# Mutations in a minibinder against a MarR family transcriptional regulator

The target is a transcriptional regulator of the MarR family.

Target sequence: MEPIRKTVRQASTQIDRERDQFAMTLGITGTQMSVIDFLSNQTENSASQNQIEHEFEIQRSTTTIMLQRMEKRELIRRVVNKNDKRQKKVQLTEKAEKLVKQIHQYMKNDDLALRKNFSEEELETARKVLNYIKDGQSAKR

Starting binder sequence: MSRFPKAEEAKRRFGGLPKEEAAKEILSSIEYYYNTLVDLVEKSGLSEKQIKEAFDVFVELSENLIEFLKELMQ

Folding the sequences together gives this model.
Amino acid sequence: MEPIRKTVRQASTQIDRERDQFAMTLGITGTQMSVIDFLSNQTENSASQNQIEHEFEIQRSTTTIMLQRMEKRELIRRVVNKNDKRQKKVQLTEKAEKLVKQIHQYMKNDDLALRKNFSEEELETARKVLNYIKDGQSAKR
Amino acid sequence: MSRFPKAEEAKRRFGGLPKEEAAKEILSSIEYYYNTLVDLVEKSGLSEKQIKEAFDVFVELSENLIEFLKELMQ
Repeated sequence: MEPIRKTVRQASTQIDRERDQFAMTLGITGTQMSVIDFLSNQTENSASQNQIEHEFEIQRSTTTIMLQRMEKRELIRRVVNKNDKRQKKVQLTEKAEKLVKQIHQYMKNDDLALRKNFSEEELETARKVLNYIKDGQSAKR
Repeated sequence: MSRFPKAEEAKRRFGGLPKEEAAKEILSSIEYYYNTLVDLVEKSGLSEKQIKEAFDVFVELSENLIEFLKELMQ
């Protein structure tokens, strides 16, 4: 019987590929899609680069390159915070806002497919196993 | 500073694997994205602008994967 951890890794890879496949139809990467979703849930559809780095656990240099690419694709713009000039904000453009509904629908359809094929009890059991793996061995509570 | 900042996402996805397995998964992912692009060009009815945008995304994803592959082969 195959180890559960190997199945989890393979499922994670497939999820990433499917996200990128869908996002490619929108002219973005799967990670950029997640950033657009994150910003759409923030006040004024905006956040600082530091908030993005923390949310996605991405190094500053990598985040800078990603945001430059998103800006070139007209998905975001830089805005100056008049109250704190050190806090530059990244805000969704109207182009990116038009994608938000499609992104939310994709995420909803993906979750719905699981709920249609598995009981709530089965999904909760899976969630317990995944949380155990996610939390690691050092933290038991 | 990392010499390969574009590789961070690929490193997060594949960095825990043996080098040979990681390389296989990287190449498989590039093939998956290439096939997605081919399908979009041939079957989707997308505009020329949308196809160009999808191609630019394929290049970006592939660059990410290739940068990590370079790191693995050092």

All structures and outcomes described here are computed predictions, plausible but untested by experiment.

## Arg13Lys

Arg13Lys performs on a par with the starting design in silico. In the binder's first helix, Arg13 forms salt bridges with target Asp16 and Asp20. The shorter lysine keeps the Asp16 bridge, loses the other, and makes a backbone hydrogen bond with target Arg9. The starting design remains the running best.

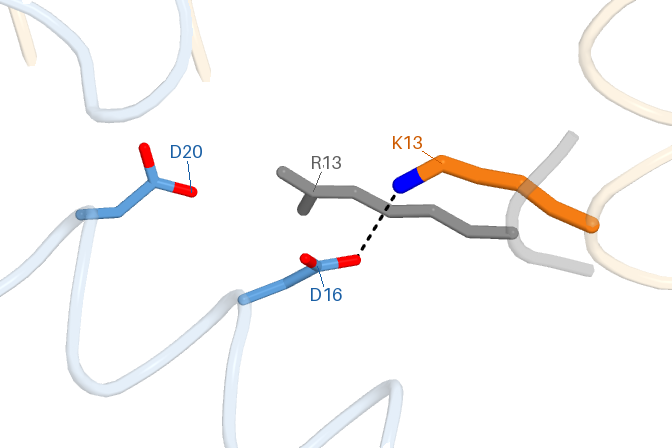
Arg13Lys beside target Asp16 and Asp20, with the old side chain in gray, the new one in orange and target residues in blue. Only one of the repeated predictions is pictured each time, with dashes for its possible hydrogen bonds; the discussion ignores those that don't recur across predictions.

## Glu9Leu + Ala54Val

With Glu9Leu + Ala54Val, predicted binding is far weaker. Binder Glu9 hydrogen-bonds to target Thr31, which a leucine side chain cannot do, while Ala54 in the binder's third helix only grazes target Met24. The candidate cannot be placed reliably, and either mutation could be responsible.

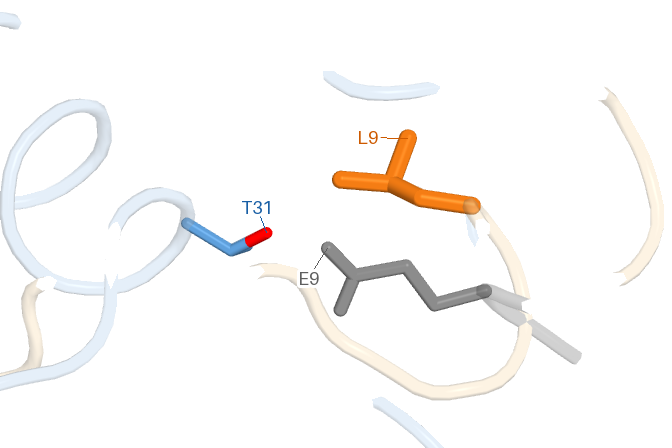
Glu9Leu near target Thr31, with the candidate overlaid on the earlier pose.

## Phe4Ser

Phe4Ser outperforms the starting design in silico and becomes the running best. A bulky aromatic side chain in a binder loop gives way to a small polar one. Neither touches the target consistently, so the contacts do not explain the gain.

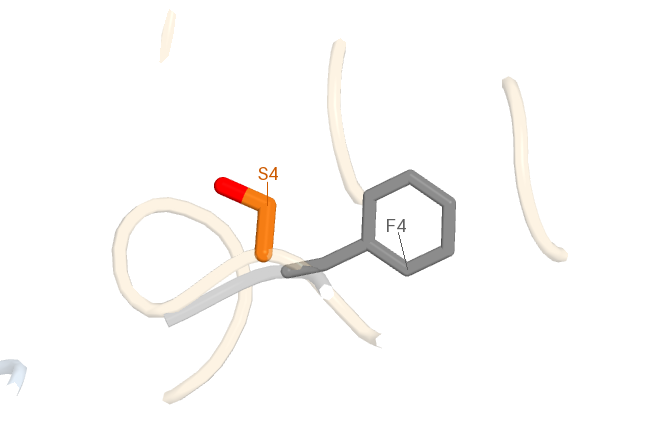
Phe4Ser, with no target residue near enough to be drawn.

## Arg13Lys + Thr36Val

Arg13Lys + Thr36Val underperforms the running best in silico. The lysine again loses target Asp20, this time gaining contact with target Ser12. In the binder's second helix, valine preserves threonine's packing but lacks its hydroxyl for bonding to target Gln21. Contacts also rearrange around binder Pro5 and Lys6, suggesting an unfavorable shift of the first helix.

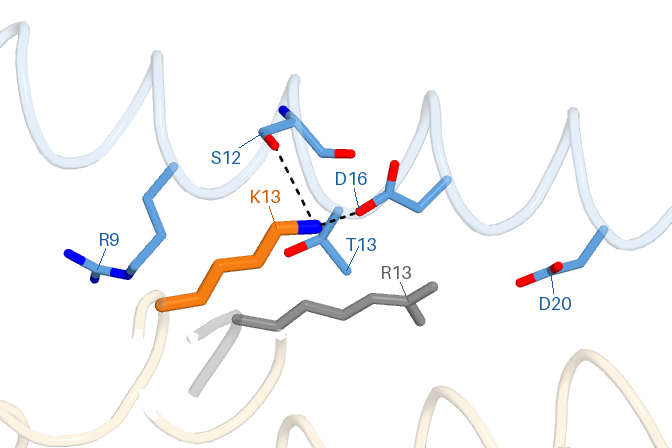
Arg13Lys among target Arg9, Ser12, Thr13, Asp16 and Asp20.

## Lys6His + Arg12Thr

Predicted binding weakens with Lys6His + Arg12Thr. Histidine removes a positive charge near target Arg69, hydrogen-bonds to that arginine and rests against target Ile65. Further along the first helix, however, threonine loses the bond from binder Arg12 to the backbone of target Glu57. That loss may outweigh the new contacts.

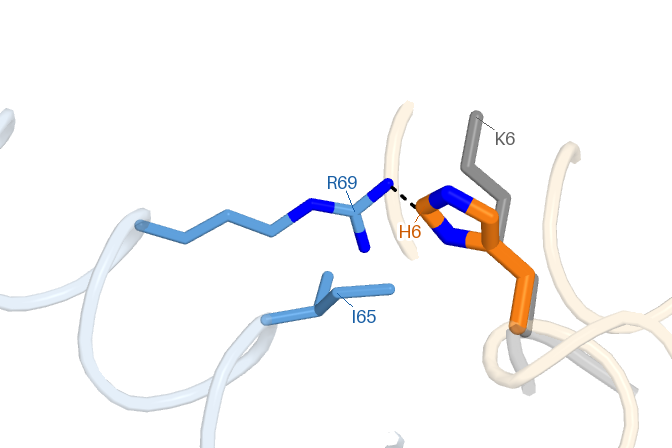
Lys6His beside target Ile65 and Arg69.

## Thr36Val

On its own, Thr36Val leaves predicted binding essentially unchanged and is not retained. Valine has nearly the shape of threonine and still lies against target Gln21 and Met24. The lost hydrogen bond to Gln21 appears dispensable, although a new salt bridge from binder Glu63 to target Arg69 may compensate.

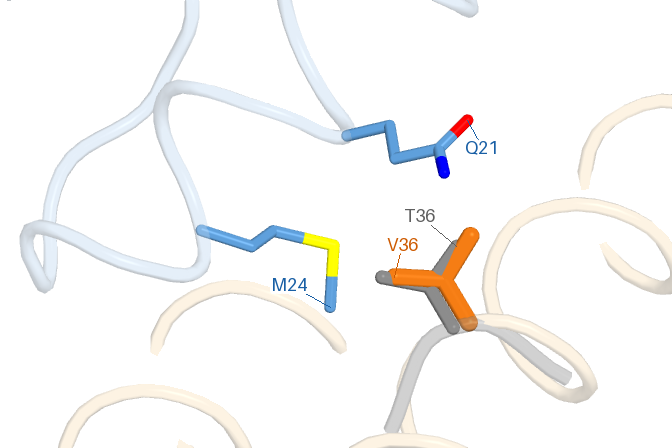
Thr36Val beside target Gln21 and Met24.

## Ser29Met + Val57Trp

Ser29Met + Val57Trp underperforms by a wide margin in silico. Binder Ser29, in the second helix, hydrogen-bonds to target Arg17, while Val57, in the third, nestles against target Met24, Gly27, Ile28 and Thr29. Methionine removes the hydroxyl and tryptophan is plausibly too large, but the candidate yields no dependable structure to confirm either explanation.

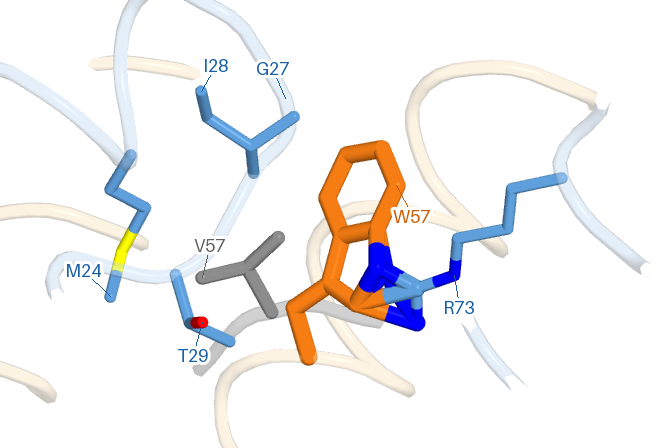
Val57Trp among target Met24, Gly27, Ile28, Thr29 and Arg73.

## Phe14Val + Glu25Tyr

Predicted binding is much weaker for Phe14Val + Glu25Tyr. Valine shortens binder Phe14, which only brushes target Thr13, and tyrosine removes the charge that pairs binder Glu25 with target Arg17. Losing this salt bridge is a plausible cause, though the mutations are not separated and the candidate's placement is uncertain.

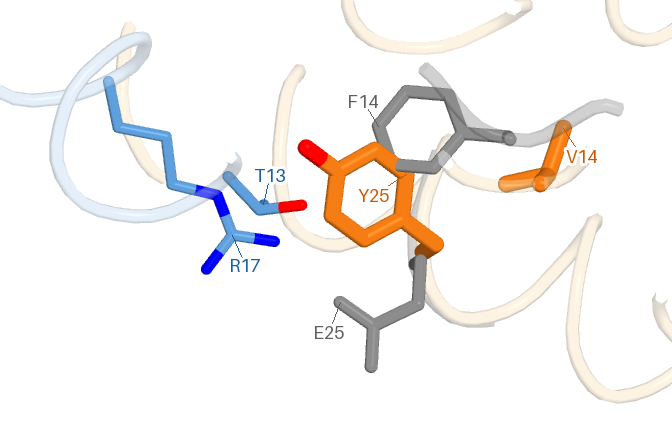
Glu25Tyr and Phe14Val near target Thr13 and Arg17, superimposed on the earlier pose.

## Ser29Asp + Asn35Glu

In silico, Ser29Asp + Asn35Glu greatly underperforms the running best. Aspartate turns the hydrogen bond to target Arg17 into a salt bridge, while binder position 35 makes no lasting contact either way. Elsewhere, binder Glu9 loses target Thr31 and binder Arg13 loses target Asp20, so the added negative charge may unsettle the first helix's fit.

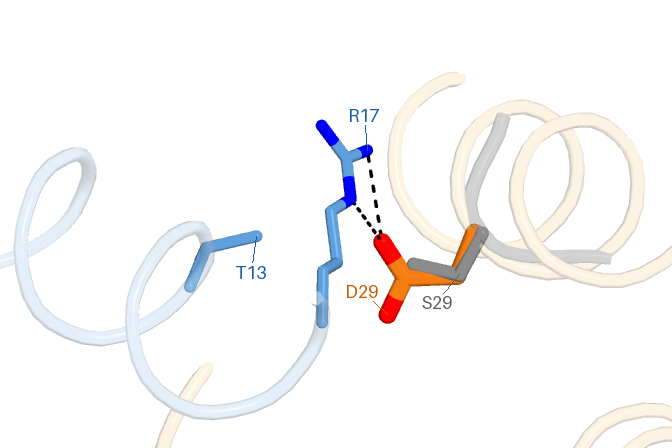
Ser29Asp beside target Thr13 and Arg17.

## Leu61Arg

Leu61Arg weakens predicted binding. From the binder's third helix, leucine lies against target Asp20, Met24 and Thr29. Arginine adds a salt bridge to Asp20 but gives up Met24, suggesting that compact nonpolar packing is worth more here than a charge pair.

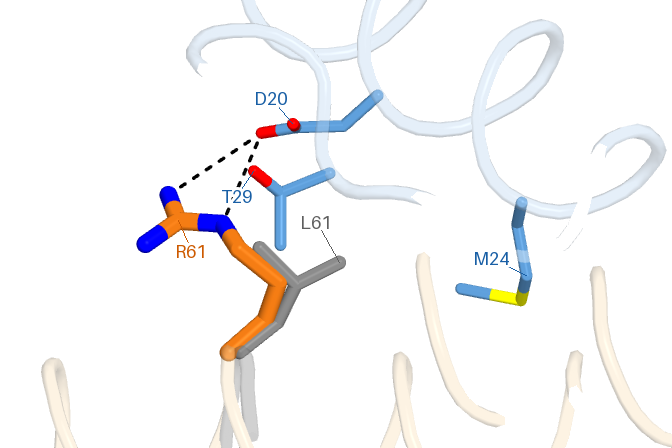
Leu61Arg among target Asp20, Met24 and Thr29.

## Glu60Leu

The single mutation Glu60Leu makes predicted binding far weaker. Binder Glu60, also in the third helix, bridges target Arg69 and Arg73, hydrogen-bonds to target Gln32 and touches target Thr29. Leucine can make none of these polar bonds, which probably explains why no convincing complex emerges.

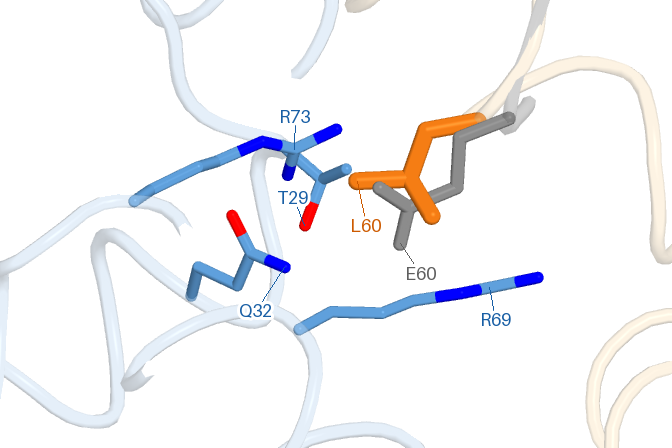
Glu60Leu laid onto the earlier pose, with target Thr29, Gln32, Arg69 and Arg73.

## Pro5Glu + Ser29Arg

Pro5Glu + Ser29Arg underperforms in silico. At the start of the binder's first helix, Pro5 sits against target Ser61, Thr62 and Ile65, a patch that glutamate only skims. The new arginine contacts target Arg17 but brings like charges together. Both changes could contribute.

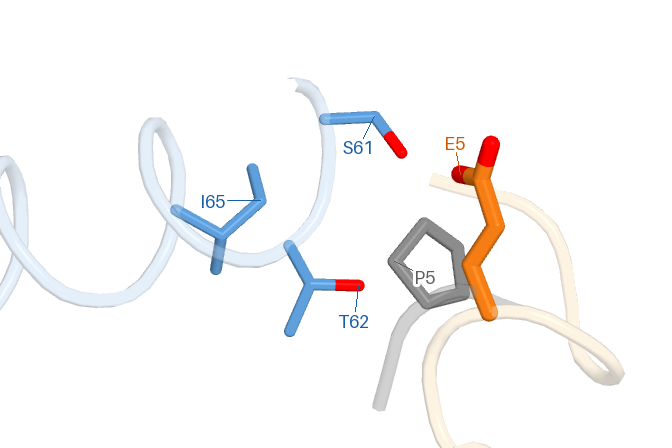
Pro5Glu beside target Ser61, Thr62 and Ile65.

## Arg12Glu + Ser29His

Arg12Glu + Ser29His gives much weaker predicted binding. Glutamate cannot donate the hydrogen bond that binder Arg12 offers the backbone of target Glu57. Histidine replaces serine's hydrogen bond with packing against target Thr13 and Arg17, and binder Glu25 loses its salt bridge to that arginine, perhaps through crowding.

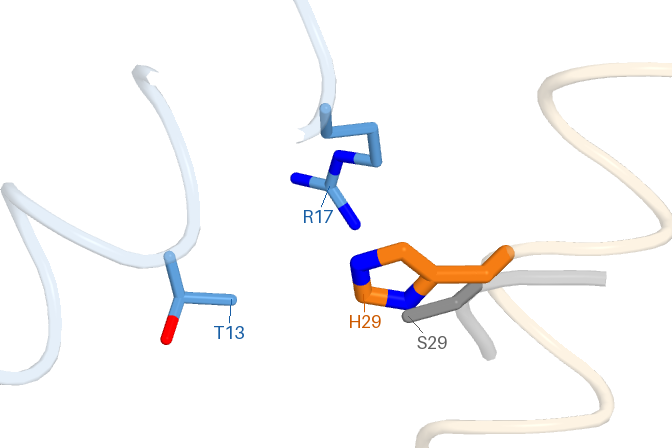
Ser29His beside target Thr13 and Arg17.

## Lys11Arg + Arg13Lys

Predicted binding is stronger with Lys11Arg + Arg13Lys, and both join Phe4Ser in the running best. Binder Lys13 keeps the salt bridge and packing with target Asp16, and binder Glu63 gains a bridge to target Arg69. Arg13Lys alone is neutral in the starting design, which hints at a role for Lys11Arg, but that position has no stable target contact and the background now differs.

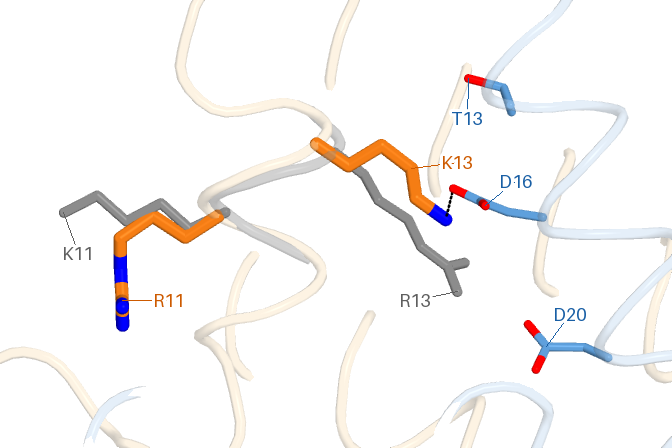
Arg13Lys and Lys11Arg with target Thr13, Asp16 and Asp20.

## Lys6Asn + Ser29Asp

Lys6Asn + Ser29Asp underperforms the new running best in silico. Asparagine removes the like charge near target Arg69 but scarcely touches the target, and aspartate pairs with target Arg17. Lost packing may offset these electrostatic benefits, as binder Lys13 no longer rests on target Asp16, nor binder Tyr33 on target Arg17.

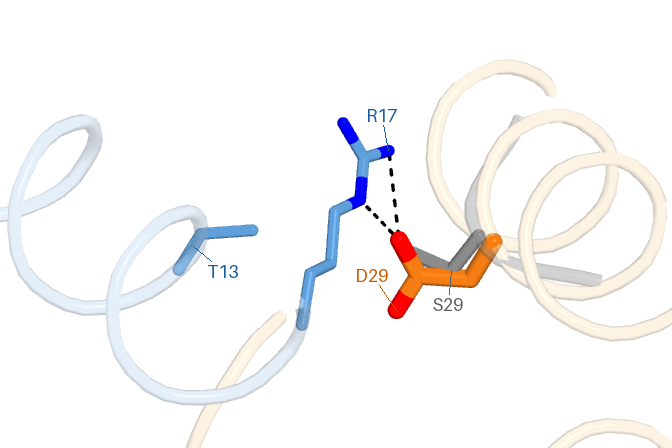
Ser29Asp with target Thr13 and Arg17.

## Pro5Arg + Ser29Asp

Predicted binding weakens sharply with Pro5Arg + Ser29Asp. Aspartate again pairs with target Arg17, while arginine keeps proline's contact with target Ser61 but loses Thr62 and Ile65. As with Pro5Glu, a flexible charged side chain seems a poor substitute for the compact ring.

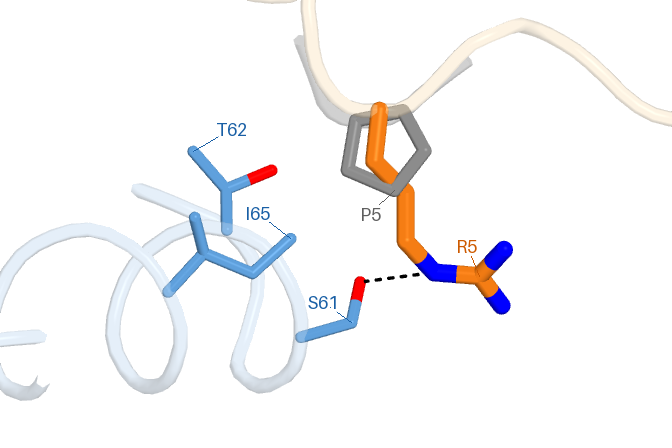
Pro5Arg beside target Ser61, Thr62 and Ile65.

## Ser29Asp + Tyr32Phe

Ser29Asp + Tyr32Phe roughly matches the running best in silico and is not carried forward. In the second helix, phenylalanine preserves the ring's packing against target Arg17 and Gln21 without the hydrogen bond to Gln21. Aspartate gains a salt bridge to Arg17 as binder Glu25 loses its own, possibly an even exchange.

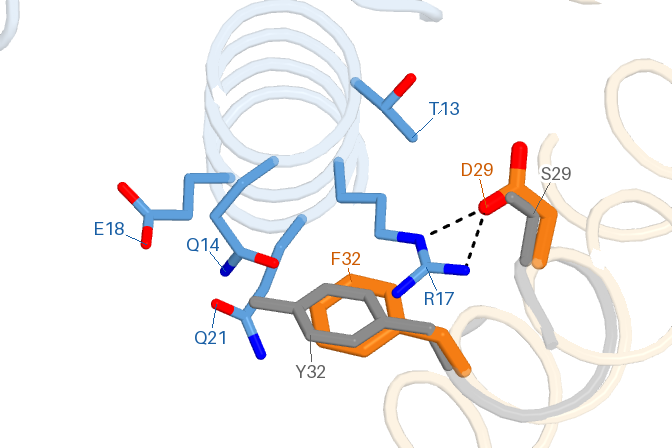
Tyr32Phe and Ser29Asp among target Thr13, Gln14, Arg17, Glu18 and Gln21.

## Asp56Gln + Leu61His

Asp56Gln + Leu61His underperforms in silico, for reasons the contacts do not reveal. Binder position 56 still only grazes target Arg73, and histidine, like leucine, lies against target Asp20 and Thr29. Removing a negative charge near the arginine or making position 61 more polar could each carry a cost.

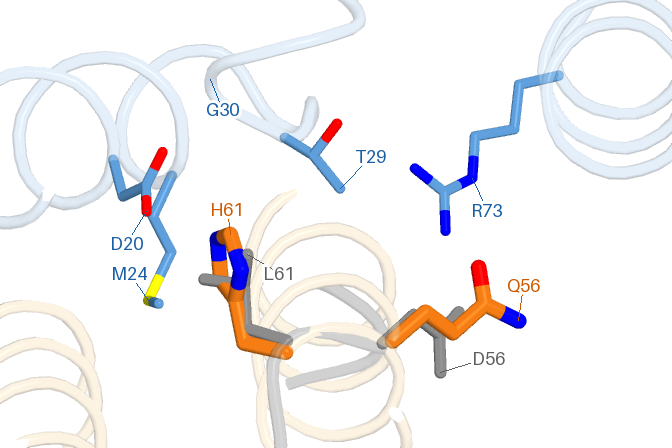
Leu61His and Asp56Gln with target Asp20, Met24, Thr29, Gly30 and Arg73.

## Ile26Ala + Thr36Val

Ile26Ala + Thr36Val outperforms the running best in silico, and both mutations are kept. Valine again rests against target Gln21 and Met24, while binder position 26 has no persistent target contact. Binder Ser28 loses target Arg17 and binder Leu40 loses target Met24, but the binder's third helix gains: Asp56 pairs with target Arg73, Leu61 reaches target Met24 and Asn64 bonds to target Arg69. Since Thr36Val alone is neutral in an earlier background, the smaller alanine may help the helices settle differently.

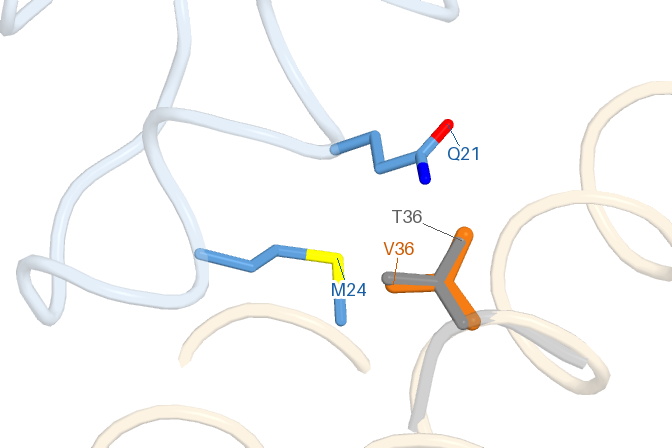
Thr36Val with target Gln21 and Met24.

## Phe4Ser + Lys11Arg + Arg13Lys + Ile26Ala + Thr36Val

The best design overall combines these five mutations, and its predicted binding is far stronger than that of the starting design, with a confidently modelled interface.

Final binder sequence: MSRSPKAEEARRKFGGLPKEEAAKEALSSIEYYYNVLVDLVEKSGLSEKQIKEAFDVFVELSENLIEFLKELMQ

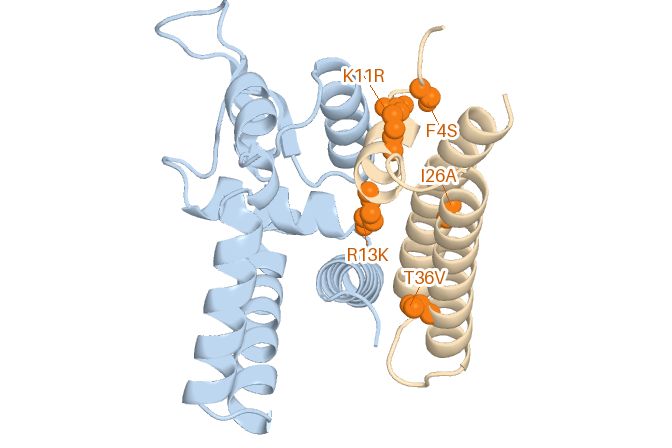
The whole final complex, with the target in pale blue, the binder in pale orange and side chains that differ from the start as orange spheres.

## What the predictions favor

On the binder's third helix, the predictions favor glutamate at position 60, facing target Gln32, Arg69 and Arg73, and nonpolar leucine at 61, against target Asp20, Met24 and Thr29. Single mutations support both preferences. Paired mutations suggest, less firmly, a compact hydrophobic residue at binder position 57, proline at 5, glutamate at 9 and a long hydrogen-bond donor at 12. At binder position 13, either lysine or arginine can pair with target Asp16.

On the second helix, the favored pattern is an acid at 25 and a small polar residue at 29 around target Arg17, followed by an aromatic ring at 32 and threonine or valine at 36 against target Gln21. The hydroxyls at 32 and 36 appear optional.

The predictions argue against bulk at binder positions 29 and 57, charge at 5 and 61, and removal of the acid at 60. An added salt bridge is no assurance of improvement. Every improving candidate includes a mutation without steady target contact, at position 4, 11 or 26, so residues outside the interface also deserve attention.